The starting design is a nanobody of 118 residues, modelled against a TF-B3 domain-containing protein from Phaseolus vulgaris. It rests on strands, loops and a helix of the target, using its framework as well as its three complementarity-determining regions (CDRs). All structures and binding changes described here come from computation rather than experiment.

Target sequence: MAVIPEEIVKLSAKGLFTTVNIRGENGHVDRAFAIEFENELEEEWTLSDSQGNIHIVYYNKDILCPQIVYRWSRLSDFYGFKGDHSILFRYVGNNSFNIIKISEGS

Starting nanobody: QVQLVESGGGLVQPGGSLRLSCVDSRSTSGNVSRNWYRQAPGKERELVAALLSSGNPNYADSVKGRFTISRDNAKNTVYLQMRDLKPEDTAVYYCNLIDIDNLPNEPWGQGTQVTVSS

Predicted structure:
Amino acid sequence: MAVIPEEIVKLSAKGLFTTVNIRGENGHVDRAFAIEFENELEEEWTLSDSQGNIHIVYYNKDILCPQIVYRWSRLSDFYGFKGDHSILFRYVGNNSFNIIKISEGS
Amino acid sequence: QVQLVESGGGLVQPGGSLRLSCVDSRSTSGNVSRNWYRQAPGKERELVAALLSSGNPNYADSVKGRFTISRDNAKNTVYLQMRDLKPEDTAVYYCNLIDIDNLPNEPWGQGTQVTVSS
């Protein structure tokens, strides 16, 4: 069995999967995730999908009401989403996220 | 009013190179990220390269190792150096500037056409 690097184990132990719920033009970030990573999350987040597309979205850094507040509509247009939806992310450090799954509905 | 002017596009053969330029007439400074998008016919505009406000570059997988984003602070110009161009790189290329402290101002220029064909 291969040895798992310490930084990967540490990232996994911190609950690196999070869901962002999109209602209207804003993405609502899980508050527990925002608090856990408050010291390293910045305004500018890079998102990547499995096909190698990249996106940049903008986080408000408000642990009382953490949200993605800009560029969310471009993501919806790119993937062709209508209405409310949720995106499951894996945080991979350095304000970078992988898009794991997109679900329609609130 | 922000004005972004793209230039440097043209017709090039596969394997060729081009350098795109984007001039910011406002000379915006501070917490700013500068980006290149492209749009091929019938496709959505896609992010190709970004020079993040942190100074870190970021690239779509389709262009990694072939494209380089850079900036000349003295000229308020961002560049996209494109090498080893392929037919699938054919698109109108647009630059975009985000002033993170002054969202949501997001002007687009007319773009510059890049055509890769033999």

Residues are numbered sequentially along each chain, not by an antibody scheme. The binder's Leu47 and Leu52 lie against the target's strands around Ile56, while its Ser33 and Ser53 hydrogen-bond to target Glu44. CDR3 covers target Tyr58 and Tyr70, and the binder's Tyr37, Asn96 and Glu106 engage target Arg71. Each mutant is made from, and compared with, the best design so far, called the baseline.

The first mutant changes Pro104 to Ile and Glu106 to Val, and the predicted verdict on binding is much worse. In the baseline, both CDR3 residues lie against target Tyr70 and hydrogen-bond to it, and Glu106 forms salt bridges with target Arg71 and Arg74. The mutant cannot be placed reliably on the target. Valine cannot pair with arginine, which may matter, although the simultaneous loss of proline could also reshape the loop.

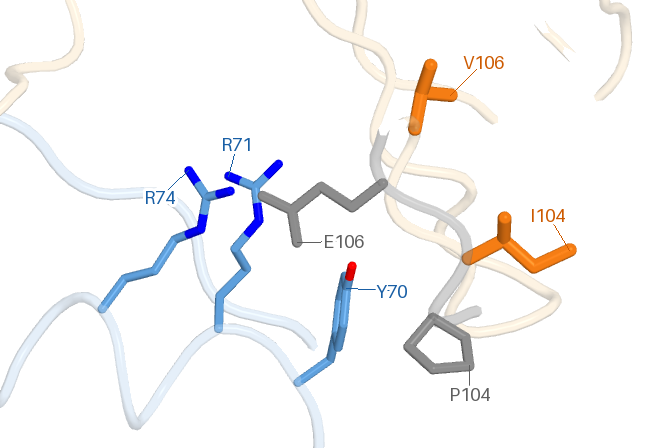
Pro104 to Ile and Glu106 to Val, laid onto the earlier pose near target Tyr70, Arg71 and Arg74, with old side chains gray, new ones orange and target residues blue. Only one of the repeated predictions is pictured each time, with dashes for its possible hydrogen bonds; the text goes by what most predictions agree on, which may be fewer bonds.

With Ser33 to Glu and Ile100 to Tyr, the binder is expected to bind far less avidly. Ser33 in CDR1 hydrogen-bonds to target Glu44 and Tyr58, and Ile100 in CDR3 nestles against these two and Glu43. No dependable complex emerges for the mutant. A new carboxylate would plausibly be repelled by this acidic patch, and tyrosine may be too large for it.

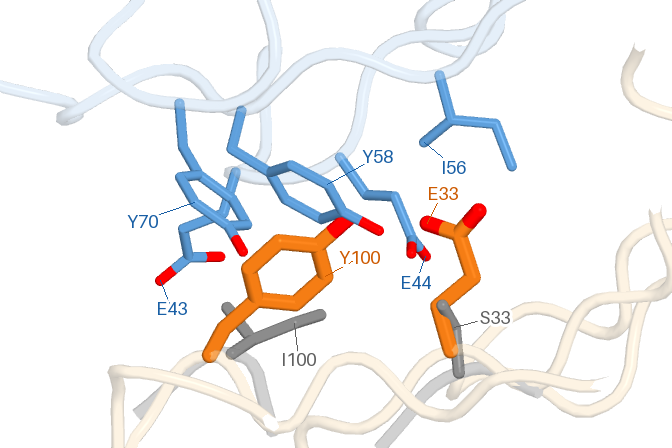
Ser33 to Glu and Ile100 to Tyr, overlaid on the earlier pose by target Glu43, Glu44 and Tyr58.

Predicted engagement by the mutant with Leu103 to Pro and Pro104 to Asp wanes sharply. The original pair covers target Tyr58 and Tyr70, with a backbone hydrogen bond from position 104 to Tyr70. The new arrangement is uncertain, but shifting the proline and putting a charge beside an aromatic ring could each disturb this stretch of CDR3.

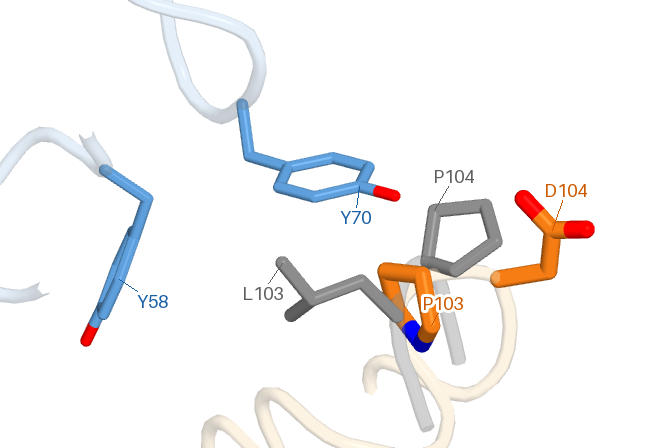
Leu103 to Pro and Pro104 to Asp, with target Tyr58 and Tyr70.

The binder bearing Asn35 to Tyr and Asn105 to Gly is predicted to stick far less well than the baseline. Asn35 in CDR1 only grazes target Ile56 and Arg71, and Asn105 grazes Tyr70, so lost contacts hardly explain why the mutant finds no settled position. Tyrosine may crowd the interface, or glycine may loosen CDR3.

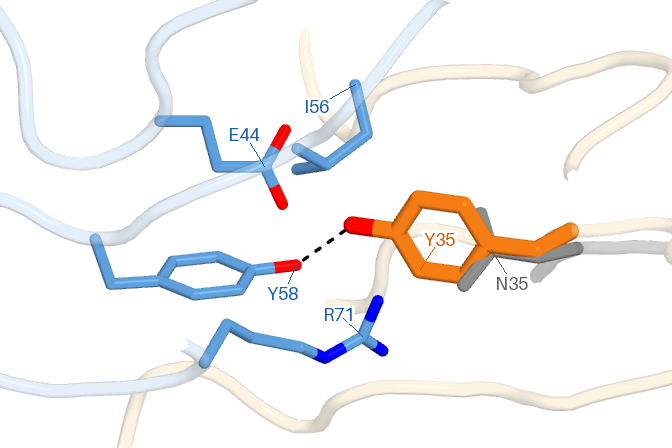
Asn35 to Tyr, with target Ile56, Tyr58 and Arg71.

Changing Ile98 to Val and Asn105 to Pro appears, in the prediction, to improve binding. The smaller valine in CDR3 keeps target Tyr58 and trades contact with Arg71 for Tyr70, which Pro105, like the asparagine, merely brushes. The binder's Tyr37 gains a hydrogen bond to target Arg74, its Glu46 reaches Phe78 and its Leu52 reaches Thr46. Meanwhile, Leu103 leaves target Tyr58 and Glu106 loses its hydrogen bond to Tyr70. These scattered changes suggest that the binder reseats slightly, perhaps helped by a stiffer loop. Both mutations enter the baseline.

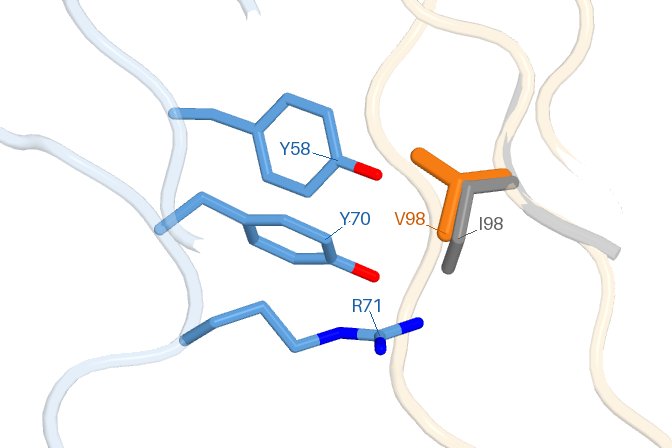
Ile98 to Val, with target Tyr58, Tyr70 and Arg71.

For Ile100 to Asn with Leu103 to Tyr, the computed verdict is much poorer binding. Ile100 supplies nonpolar contact with target Glu43, Glu44 and Tyr58, and Leu103 rests on Tyr70. The mutant yields no trustworthy pose. Since replacing Ile100 with tyrosine also accompanied a large decline, its branched aliphatic shape may matter, though neither replacement is tested alone.

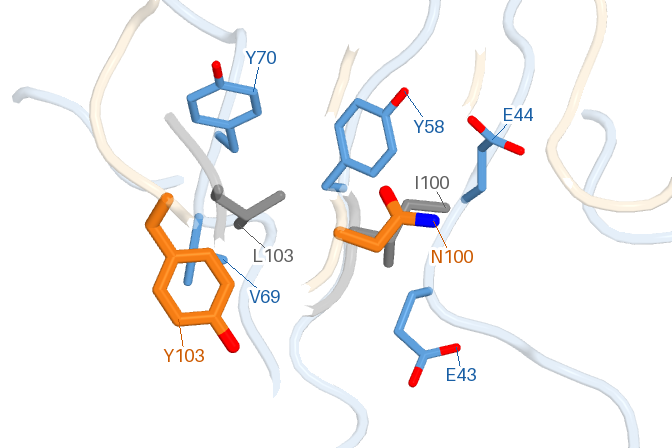
Ile100 to Asn and Leu103 to Tyr, overlaid on the earlier pose by target Glu43, Glu44, Tyr58 and Tyr70.

With Leu103 to Met and Pro104 to Leu, the modelled binder may well bind more avidly. Met103 touches both target Tyr58 and Tyr70, where leucine had come to reach only the latter, so a long, flexible side chain seems suited to spanning the two rings. Leu104 preserves the backbone hydrogen bond to Tyr70, which evidently does not require proline. The binder's Asn96 also gains a hydrogen bond to target Arg74. The pair is carried forward.

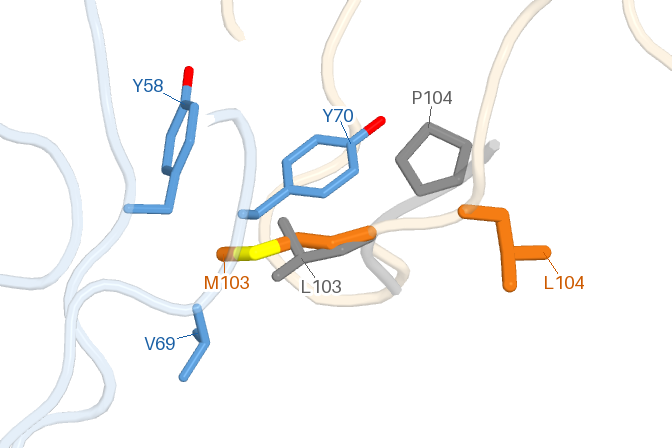
Leu103 to Met and Pro104 to Leu, with target Tyr58 and Tyr70.

When Leu52 changes to Gly and Asn96 to Tyr, computed engagement falls steeply. Leu52 in CDR2 sits against target Glu44 and Ile56, while Asn96 in CDR3 hydrogen-bonds to Arg71 and Arg74. The mutant's placement is unresolved. Glycine would remove a hydrophobic contact and tyrosine would force a ring into a compact polar site, and either might suffice.

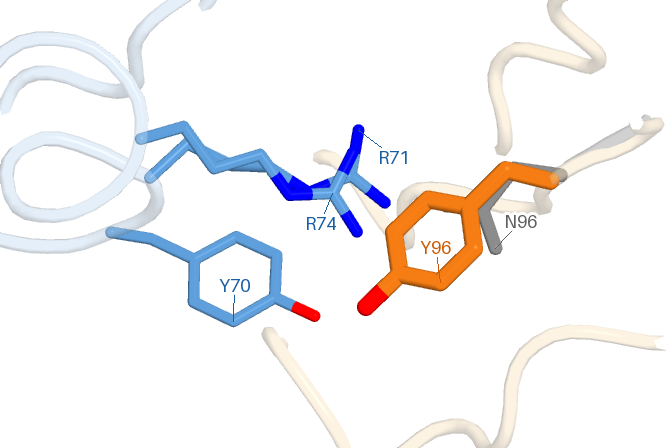
Asn96 to Tyr, overlaid on the earlier pose by target Tyr70, Arg71 and Arg74.

The binder carrying Thr28 to Ser and Met103 to Pro is expected to stick less well than the baseline. Position 28 in CDR1 has no lasting target contact with either residue. Pro103 keeps target Tyr70 but gives up Tyr58, so its shorter reach is the more visible explanation, although an indirect effect of Ser28 is possible.

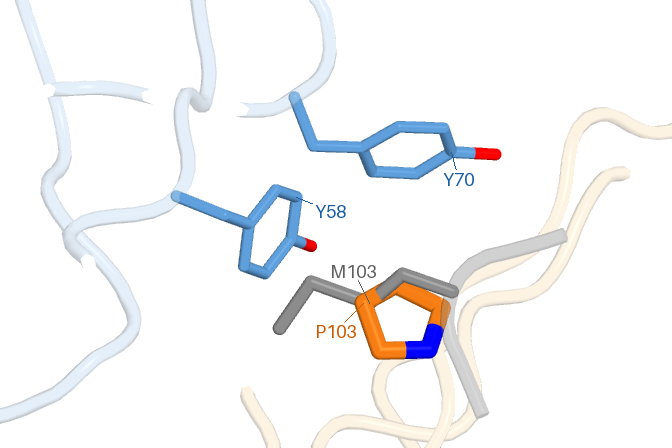
Met103 to Pro, with target Tyr58 and Tyr70.

Combining Leu52 to Thr with Asn58 to Phe appears to impair predicted binding severely. Leu52 again loses its reach toward target Glu44 and Ile56, while its CDR2 neighbor Asn58 had only skimmed Thr46 and Ile54. No reliable binding mode remains. Threonine may be too short and polar to replace leucine, or phenylalanine too bulky against the target's strands.

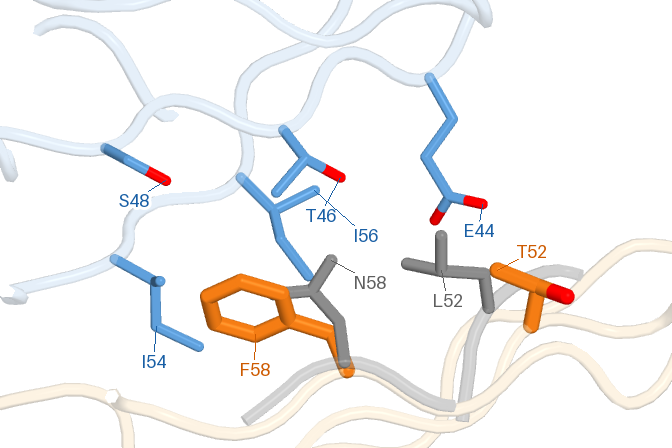
Leu52 to Thr and Asn58 to Phe, overlaid on the earlier pose by target Glu44, Thr46, Ile54 and Ile56.

For Val98 to Ile with Met103 to Pro, the predicted verdict is roughly steady binding. Ile98 adds target Arg71 to its contacts with Tyr58 and Tyr70, and Pro103 again lets go of Tyr58. The binder's Tyr37 loses its hydrogen bond to Arg71, and its Ala60 parts from Ile54. The larger isoleucine may offset the shorter proline, which is thus tolerable in some settings. The baseline stands.

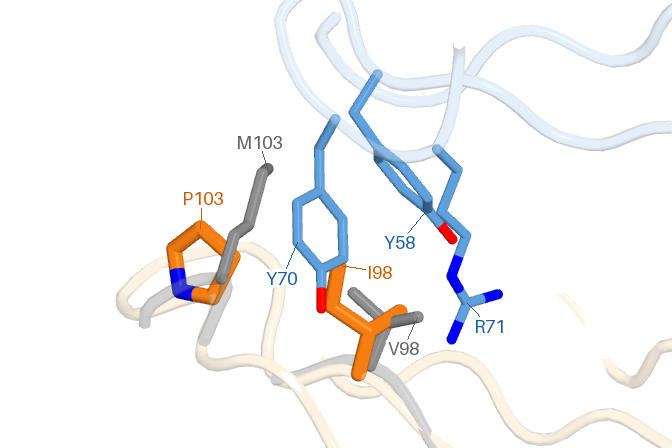
Val98 to Ile and Met103 to Pro, with target Tyr58, Tyr70 and Arg71.

With Asn35 to Gln and Leu104 to Phe, the binder is predicted to bind more avidly. Asn35 by now hydrogen-bonds to target Arg71. Glutamine, one methylene longer, keeps that bond, adds another to Tyr58 and leans on Ile56. Phe104 retains the backbone bond to target Tyr70, while the binder's Asn96 loses its bond to Arg74. The contacts point to the slender, polar glutamine as the likelier contributor, but the mutations are not separated, and both join the baseline.

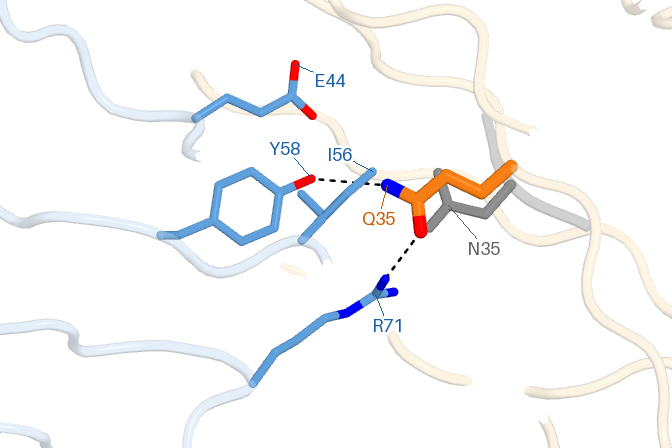
Asn35 to Gln, with target Ile56, Tyr58 and Arg71.

Modelled engagement by the mutant with Asn58 to Lys and Pro105 to Asn persists about unchanged. Lys58 lies along target Thr46 and hydrogen-bonds to target Ser96, while position 105 still just brushes Tyr70. The binder's Leu52 loses Thr46 and its Ala60 loses Ile54, which may cancel the gain. Pro105 seems dispensable in this setting, but neither mutation is kept.

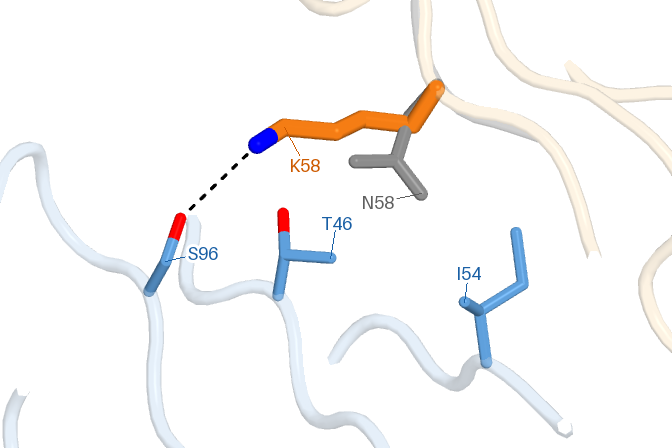
Asn58 to Lys, with target Thr46, Ile54 and Ser96.

The binder bearing Asn58 to Lys and Asn102 to Asp is computed to stick about as well as the baseline. Lysine again meets target Thr46, now without the hydrogen bond, and the same Leu52 and Ala60 contacts disappear. The binder's framework Glu44 picks up target Asp77, while position 102 in CDR3 stays clear of the target. Lysine seems to exchange contacts rather than add them, and the baseline is retained.

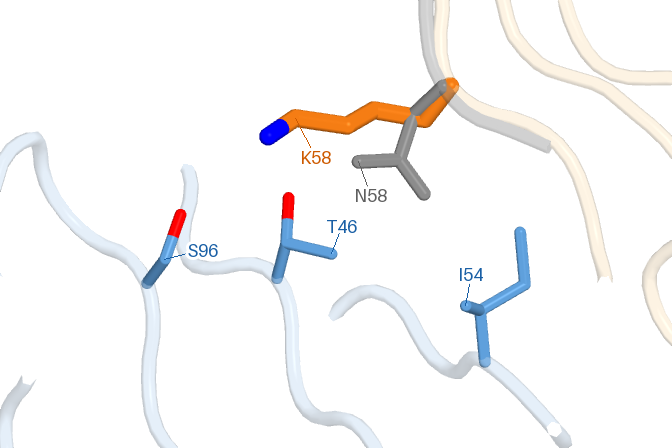
Asn58 to Lys, with target Thr46, Ile54 and Ser96.

Pairing Ser33 to Thr with Asn58 to Phe appears to weaken modelled binding greatly. Ser33 hydrogen-bonds to target Glu44, and Asn58 sits at the edge of Thr46 and Ile54. The mutant has no well-defined pose. Two large declines with Phe58 suggest that a rigid ring fits badly where flexible lysine is accepted, though threonine keeps the hydroxyl at the cost of a methyl group that could also crowd its site.

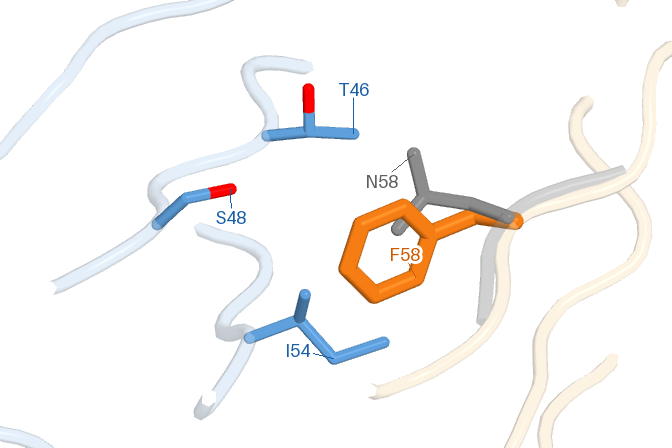
Asn58 to Phe, overlaid on the earlier pose by target Thr46, Ser48 and Ile54.

For Leu52 to Asp with Asn58 to Val, the expected verdict is worse binding. Asp52 gives up leucine's contacts with target Glu44, Thr46 and Ile56 and brings a negative charge close to Glu44. The binder's adjacent Ser53 loses both its hydrogen bonds to that glutamate. Val58 does settle against target Thr46 and Ile54, but repulsion and lost contacts probably outweigh this.

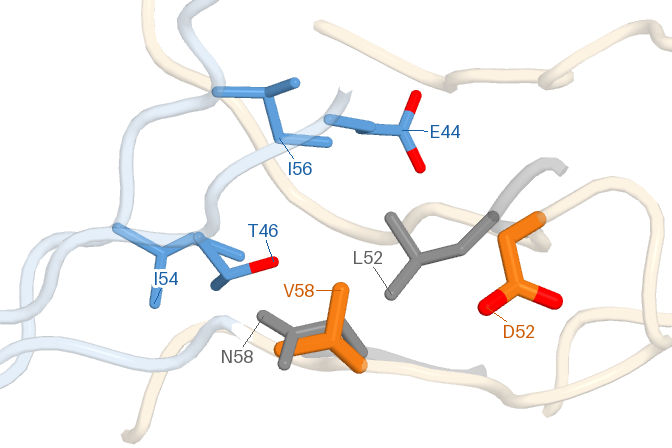
Leu52 to Asp and Asn58 to Val, with target Glu44, Thr46, Ile54 and Ile56.

With Asn56 to Val and Glu106 to Gln, the binder is predicted to bind much as before. Position 56 in CDR2 makes no sustained contact, and position 106 only skims target Tyr70 with either side chain. The salt bridges that Glu106 made at the start are already absent, which probably explains why its charge can be spared. Neither mutation is adopted.

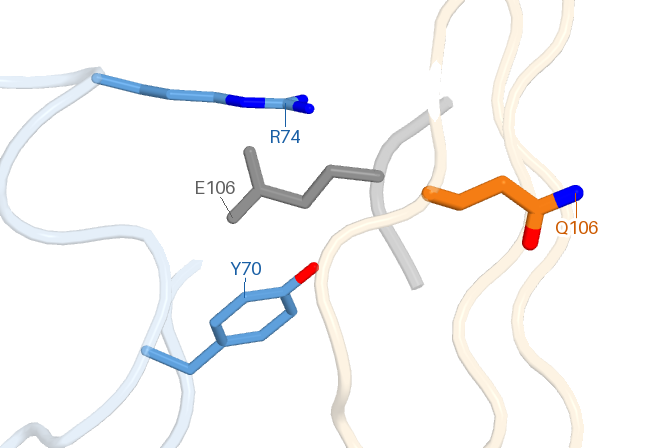
Glu106 to Gln, with target Tyr70 and Arg74.

The best design overall carries Asn35 to Gln, Ile98 to Val, Leu103 to Met, Pro104 to Phe and Asn105 to Pro. Its interface is modelled with confidence, and it is predicted to bind far better than the starting nanobody.

Final nanobody: QVQLVESGGGLVQPGGSLRLSCVDSRSTSGNVSRQWYRQAPGKERELVAALLSSGNPNYADSVKGRFTISRDNAKNTVYLQMRDLKPEDTAVYYCNLVDIDNMFPEPWGQGTQVTVSS

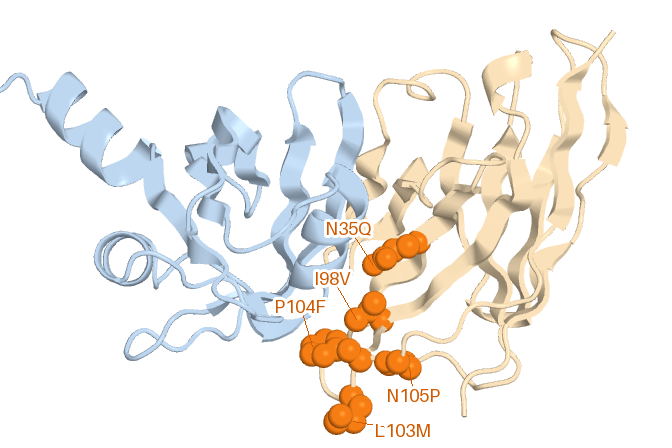
The final complex, with the target pale blue, the binder pale orange and the side chains that differ from the start as orange spheres.

The predictions favor a binder that combines nonpolar cover with small, neutral hydrogen-bonding groups. Leu47, Leu52 and Ala60 cover the target's strands around Ile54 and Ile56, while Val98 and Ile100 supply branched aliphatic contact around target Tyr58. Ser33 and Ser53 offer hydroxyls to target Glu44. Gln35, Tyr37 and Asn96 surround target Arg71, with Gln35 also reaching Tyr58. Backbone bonds from positions 61 and 104 hold target Gly52 and Tyr70, and the framework's Glu44 and Trp108 rest on the target helix. Positions 103 and 104 accept sizeable hydrophobic residues, although Met103 is not among the final design's main contacts.

The predictions disfavor acidic residues at binder positions 33 and 52, beside target Glu44, as well as shortening Leu52, replacing Ile100, and placing aromatic rings at 35, 58 or 96. Because every mutant carries two mutations, these cautions remain inferences, best supported where the same position recurs with different partners.